Interviewer: The target is a Fido domain-containing protein from Streptomycetaceae: MTMYVDAGWILNVQIEVSPENTPIRDWGALHCMAERHKYERIAGEPYYEEAATRAATFLHTALRLRPFTDYNASIGIGCIRAYMEASGTPINRPSGDWAKLVADIRADEADLTETARLLREWSA

The starting binder is a nanobody: AVQLQASGGGFVQPGGSLRLSCAASGFTVSSAFMGWFRQAPGKEREFVSAISGLGGSTYYADSVKGRFTISRDNSKNTVYLQMNSLRAEDTATYYCAADDDGTGFYDHPDVYDYWGQGTQVTVSS

Predicted structure:
Amino acid sequence: MTMYVDAGWILNVQIEVSPENTPIRDWGALHCMAERHKYERIAGEPYYEEAATRAATFLHTALRLRPFTDYNASIGIGCIRAYMEASGTPINRPSGDWAKLVADIRADEADLTETARLLREWSA
Amino acid sequence: AVQLQASGGGFVQPGGSLRLSCAASGFTVSSAFMGWFRQAPGKEREFVSAISGLGGSTYYADSVKGRFTISRDNSKNTVYLQMNSLRAEDTATYYCAADDDGTGFYDHPDVYDYWGQGTQVTVSS
Repeated sequence: MTMYVDAGWILNVQIEVSPENTPIRDWGALHCMAERHKYERIAGEPYYEEAATRAATFLHTALRLRPFTDYNASIGIGCIRAYMEASGTPINRPSGDWAKLVADIRADEADLTETARLLREWSA
Repeated sequence: AVQLQASGGGFVQPGGSLRLSCAASGFTVSSAFMGWFRQAPGKEREFVSAISGLGGSTYYADSVKGRFTISRDNSKNTVYLQMNSLRAEDTATYYCAADDDGTGFYDHPDVYDYWGQGTQVTVSS
């Protein structure tokens, strides 16, 4: 069974992980962040069959579209952690590993596929 | 083009004070995470202090907490580091840095895209 979440779920994560109240900068971006993990289809095939791939979309969308005024990486990672835990594959990594992943995504050195691969490794 | 100009370093006796400045151009300091890092010879660059963008929250390494204060002046597009009660171990080159993508990983240098050239602080009797 595939778990799908919504913008309200993301906002609950933001409340939990953000060290200060961080306004929404772009509501359209927040909507996209909520919807992307549900996105599917390349030639009729499911695009996101694993929890790790679905979870990776939260961070990539948060960094690219910046739905919040700040802490977009922390919120995206919070979403990954919460989603993977709810999917039965929790991740627990030092902040340095997450910071490097963030830097790699921003430098276009990690795409969605590579992020998903790392999340699978980290959840094993 | 984004540029950061750090200044205000110098020689000071233990217990003394200095104020470092980081003047920014090419972006607005209140829209970015601004950080101070330092590096002593033979050591790795270490986090000193940061100030968040819109919210203005301040963060400090444990080694400087209570002695250093980060602040900003938006009208001058400048961030400051007031360093009080200086010690010999504070001797280092101090760098300011900016993360204008709003990542929130203020104490990890890997997330900062822009760096100043640094200003030398020497604390010696």

How does it sit on the target?

Designer: Every structure and outcome here is predicted rather than measured. Numbering runs sequentially along each chain, without an antibody scheme.

The binder's CDR3 lies against a helical surface, pairing its backbone with target residues Y71 to S74 and forming salt bridges to target R106. CDR1 rests on target Y71, while CDR2 hydrogen-bonds to the target's loop residues E20, D70 and Y71. Each variant is compared with the template, meaning the best design so far.

Interviewer: What does V to G at position 111 do?

Designer: Computed binding goes down sharply. In CDR3, V111 hydrogen-bonds through its backbone to target R106, and the variant cannot be placed reliably. Glycine retains those backbone atoms, so added flexibility or lost hydrophobic bulk may be responsible.

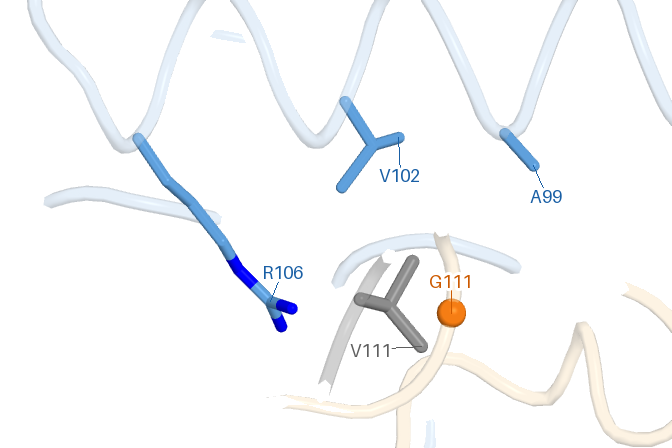
V to G at position 111, with the old side chain gray, the new one orange, and target A99, V102 and R106 blue. Dashes in these pictures mark polar contacts in a single prediction; the text follows the consensus of the predictions, so the two can differ.

Interviewer: And S to F at position 52 with G to K at position 55?

Designer: Predicted binding is greatly reduced. In the template's CDR2, S52 hydrogen-bonds to target E20, which G55 only grazes. The variant has no dependable pose. Phenylalanine removes a hydroxyl suited to that carboxylate, but either substitution could be responsible.

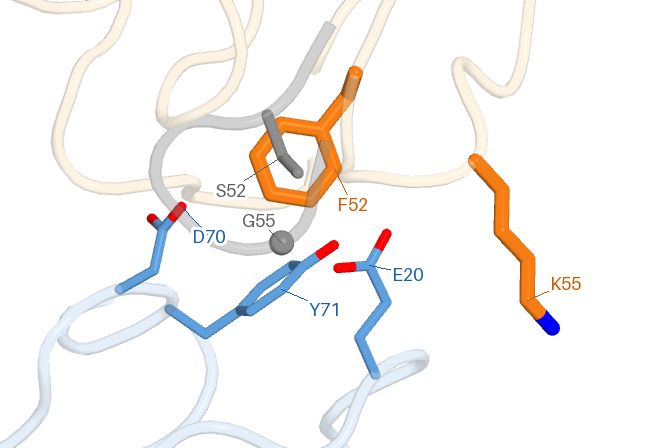
S to F at position 52 and G to K at position 55, near target E20, D70 and Y71.

Interviewer: What about F to Y at position 33 with F to L at position 105?

Designer: That pair is inferior by the score. Binder F33, in CDR1, rests against target Y71, and F105, in CDR3, covers target A73, I77, W98 and A99. One substitution adds a hydroxyl and the other removes a ring. The resulting placement is uncertain, and their effects cannot be separated.

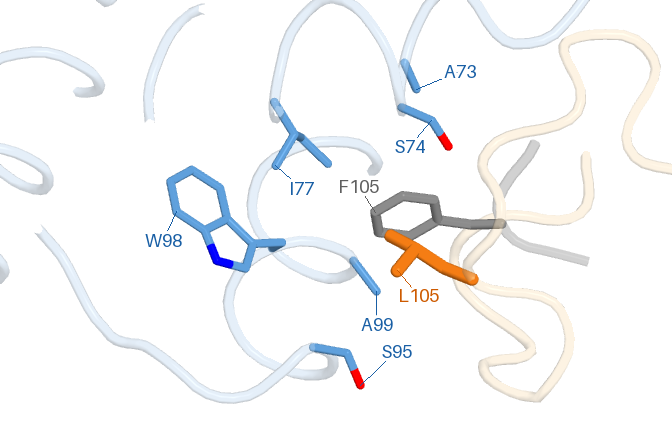
F to L at position 105, near target A73, I77, W98 and A99.

Interviewer: How does T to V at position 103 fare?

Designer: It is expected to reduce affinity substantially. T103, in CDR3, pairs its backbone with target A73 and S74 and nestles against target A73, V102 and R106. Valine is nearly the same shape yet yields no convincing complex, suggesting that threonine's hydroxyl matters, perhaps to the loop's conformation.

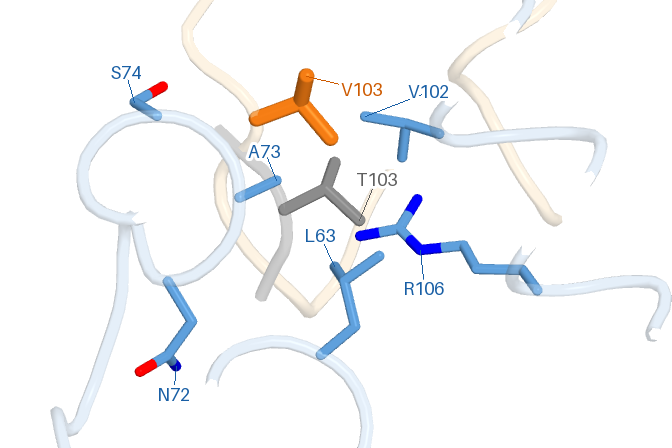
T to V at position 103, among target A73, S74, V102 and R106.

Interviewer: Take G to K at position 56 with G to F at position 104.

Designer: Computed binding goes down steeply, and the pose becomes unreliable. Binder G56 only brushes target E20, as G104 does target Y71 and S74. Glycines can permit tight turns and close approach, which a large side chain at either position might prevent.

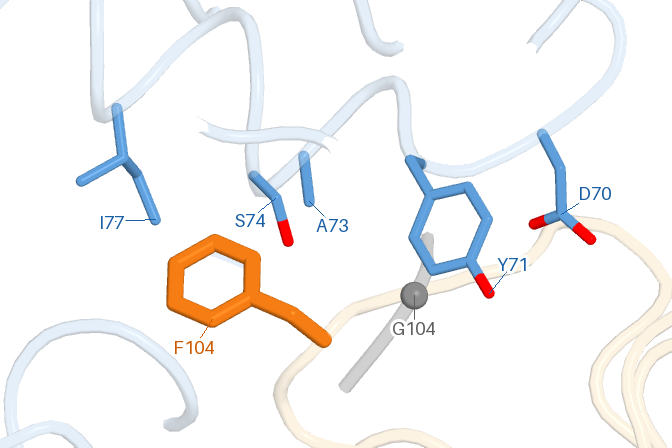
G to F at position 104, laid onto the template's pose near target Y71, A73 and S74.

Interviewer: What of Y to F at position 59 with D to W at position 100?

Designer: Predicted binding is essentially unchanged, so the template stays. In CDR2, Y59's hydrogen bond to target Y71 gives way to F59 lying against target P19. In CDR3, D100's backbone bond to target R66 disappears, and W100 merely skims target R66 and R106. Both bonds seem dispensable here, unless gains and losses cancel.

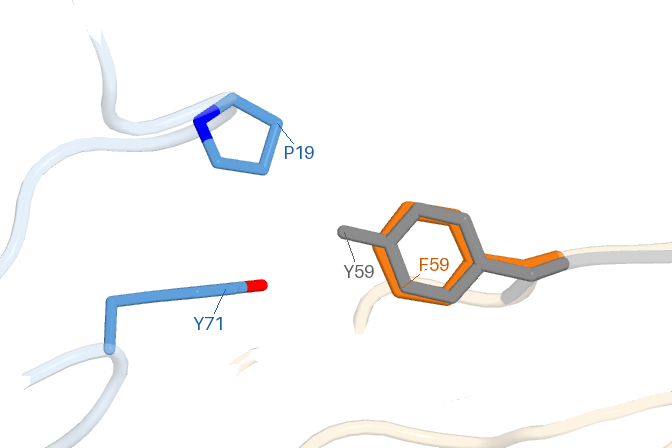
Y to F at position 59, beside target P19 and Y71.

Interviewer: And V to L at position 111?

Designer: Predicted binding is greatly improved, and this becomes the template. Leucine keeps the backbone bond to target R106 and adds contact with target A99, V102 and A103. Its longer side chain probably reaches a nonpolar helical patch that valine and glycine cannot cover. Backbone bonds also rearrange along binder residues 102 to 104.

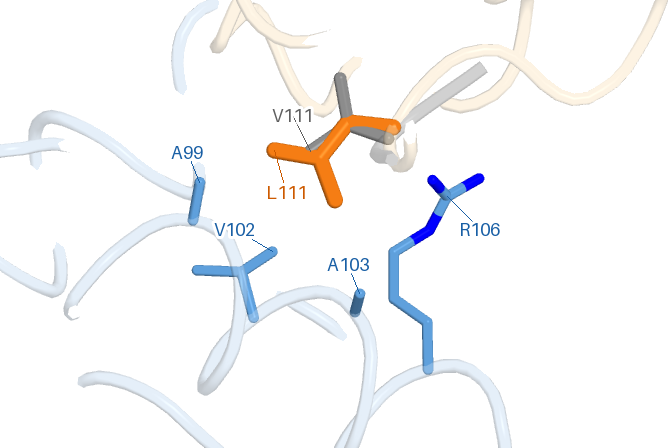
V to L at position 111, beside target A99, V102, A103 and R106.

Interviewer: What happens with L to K at position 54 and S to I at position 57?

Designer: This variant is far inferior by the score. In CDR2, L54 leans on target P23 and T69, and S57 hydrogen-bonds to target E20. Afterwards K54 hardly reaches target D70, I57 only grazes E20, and some CDR3 backbone bonds vanish. Losing a hydroxyl beside the carboxylate is a plausible cost, though lysine may contribute.

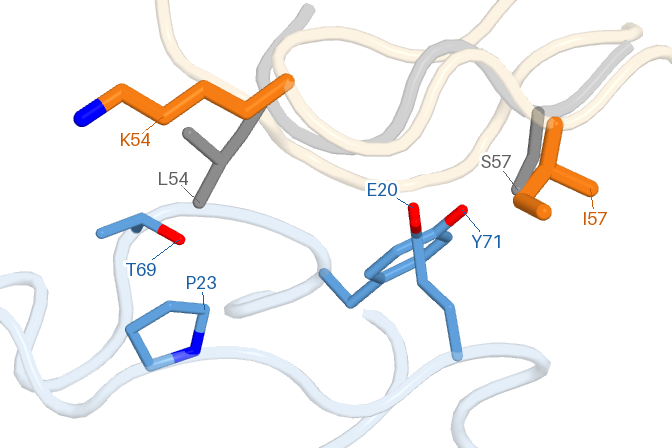
L to K at position 54 and S to I at position 57, near target E20, P23 and T69.

Interviewer: How about L to T at position 54?

Designer: Computed binding holds about level, and the template keeps leucine. The smaller threonine gives up target P23 and T69 and finds no lasting partner, so that packing appears to contribute little.

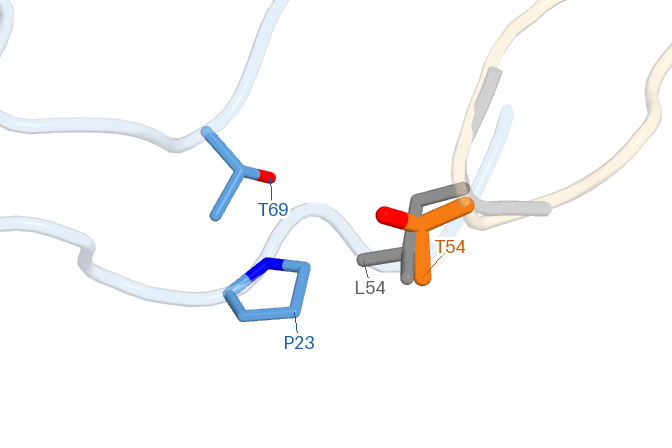
L to T at position 54, with target P23 and T69.

Interviewer: And T to Y at position 103?

Designer: Predicted binding is strongly reduced. In this template, T103 pairs its backbone with target N72 and A73. With tyrosine, no trustworthy pose emerges. The ring may be too large for such a close approach, though valine's result suggests that size is only part of the requirement.

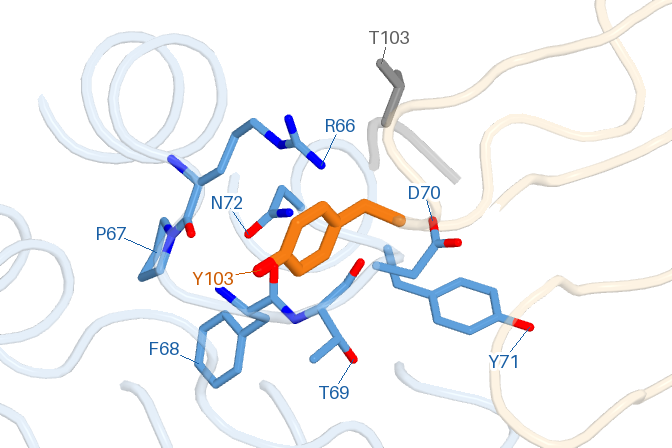
T to Y at position 103, laid onto the template's pose near target R66, D70, Y71 and N72.

Interviewer: What about T to D at position 103 with G to F at position 104?

Designer: They are expected to reduce affinity greatly. The template's backbone here bonds to target N72 and A73 through T103, and to target D70 through G104. The variant's placement is unresolved. Charge or bulk could disturb this segment, but neither substitution appears alone.

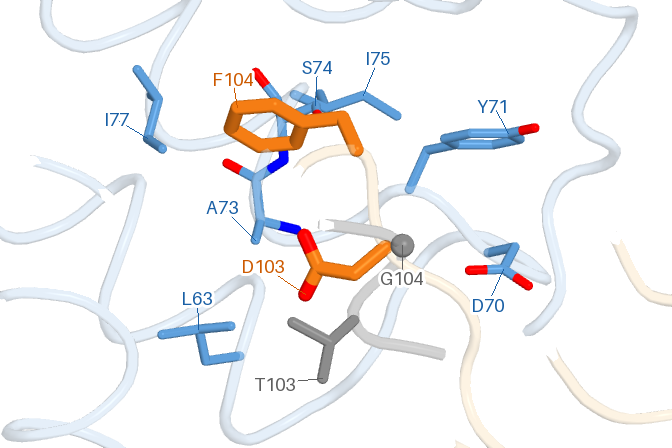
T to D at position 103 and G to F at position 104, laid onto the template's pose near target D70, Y71, A73 and S74.

Interviewer: What does Y to R at position 59 do?

Designer: Computed binding goes down a long way. Binder Y59 lies against target P19 and hydrogen-bonds to target Y71, whereas arginine leaves no credible arrangement. A flexible, charged chain probably replaces the ring poorly.

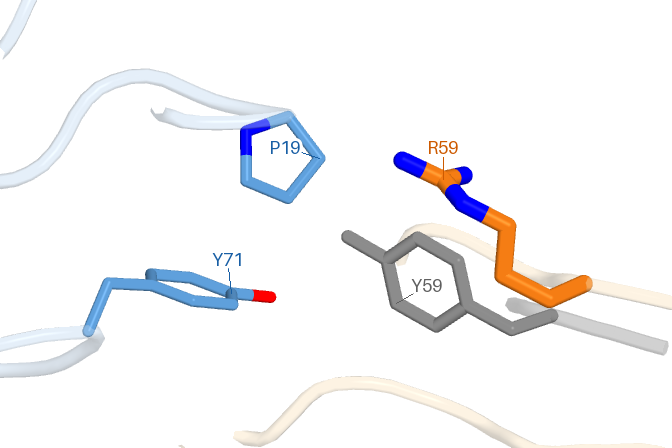
Y to R at position 59, beside target P19 and Y71.

Interviewer: Take F to L at position 105 with D to V at position 110.

Designer: The pair is superior by the score, and both enter the template. F105 contacts target A73, I77, S95, W98 and A99, while L105 keeps the first two and reaches target V102. Further along CDR3, D110 scarcely meets target A103, but V110 settles against it. A nonpolar side chain plausibly suits that alanine better than a charge does. Still, neither substitution earns sole credit, and L105 also appears in the inferior variant with Y33, so context seems to matter.

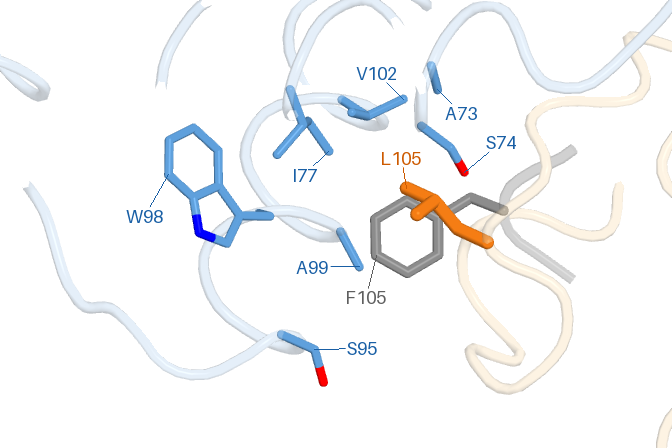
F to L at position 105, near target A73, I77, W98 and V102.

Interviewer: And L to Y at position 111?

Designer: Predicted binding is heavily reduced. L111 covers target A99, V102 and A103 and bonds through its backbone to target R106. The tyrosine variant cannot be positioned with confidence. Together with glycine and valine, this suggests a site suited to a nonpolar side chain of leucine's size.

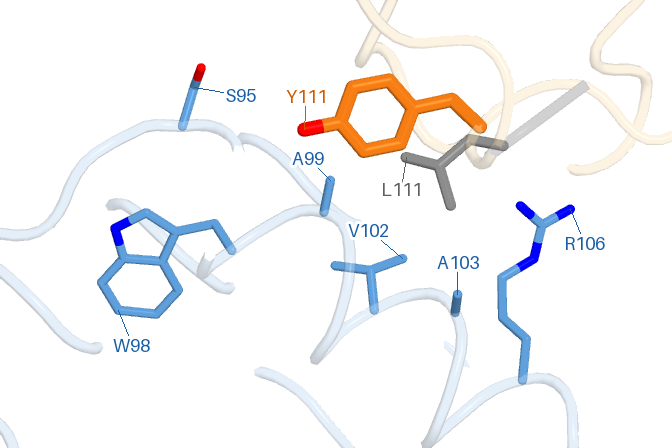
L to Y at position 111, near target A99, V102, A103 and R106.

Interviewer: How does Y to L at position 59 fare?

Designer: Computed binding goes down. Leucine loses tyrosine's contacts with target P19 and Y71 and forms no stable replacement. Since phenylalanine is tolerated in a paired variant and arginine is disfavored, an aromatic ring seems to be what counts.

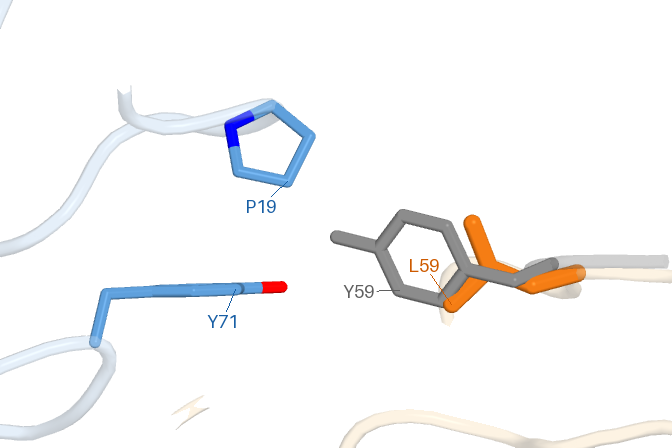
Y to L at position 59, beside target P19 and Y71.

Interviewer: Which design comes out best overall?

Designer: The one carrying V to L at position 111, F to L at position 105 and D to V at position 110: AVQLQASGGGFVQPGGSLRLSCAASGFTVSSAFMGWFRQAPGKEREFVSAISGLGGSTYYADSVKGRFTISRDNSKNTVYLQMNSLRAEDTATYYCAADDDGTGLYDHPVLYDYWGQGTQVTVSS

Its predicted binding is greatly improved over the start, with moderate confidence in the modelled interface.

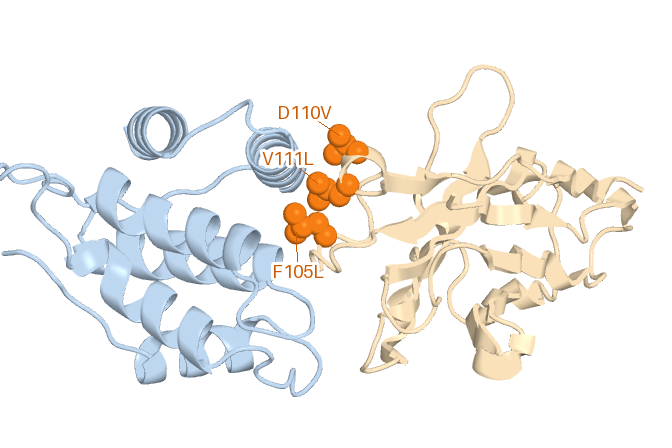
The whole final complex, with the target pale blue, the binder pale orange, and side chains that differ from the start as orange spheres.

Interviewer: So what does this target want from a binder?

Designer: The predictions favor aliphatic side chains against its helices. The clearest case is binder L111 on target A99, V102 and A103, with L105 and V110 supported as a pair. They also favor keeping T103 and its flanking glycines where the binder's backbone meets the target, an aromatic ring at position 59, and serines 52 and 57 facing target E20, although the evidence for the serines and G104 comes from paired substitutions. Binder G102 is never varied, nor are D101 and D113, which retain salt bridges to target R106. Position 54 tolerates threonine.

The predictions argue against glycine or tyrosine at 111, arginine or leucine at 59, and replacing T103, even with similarly shaped valine.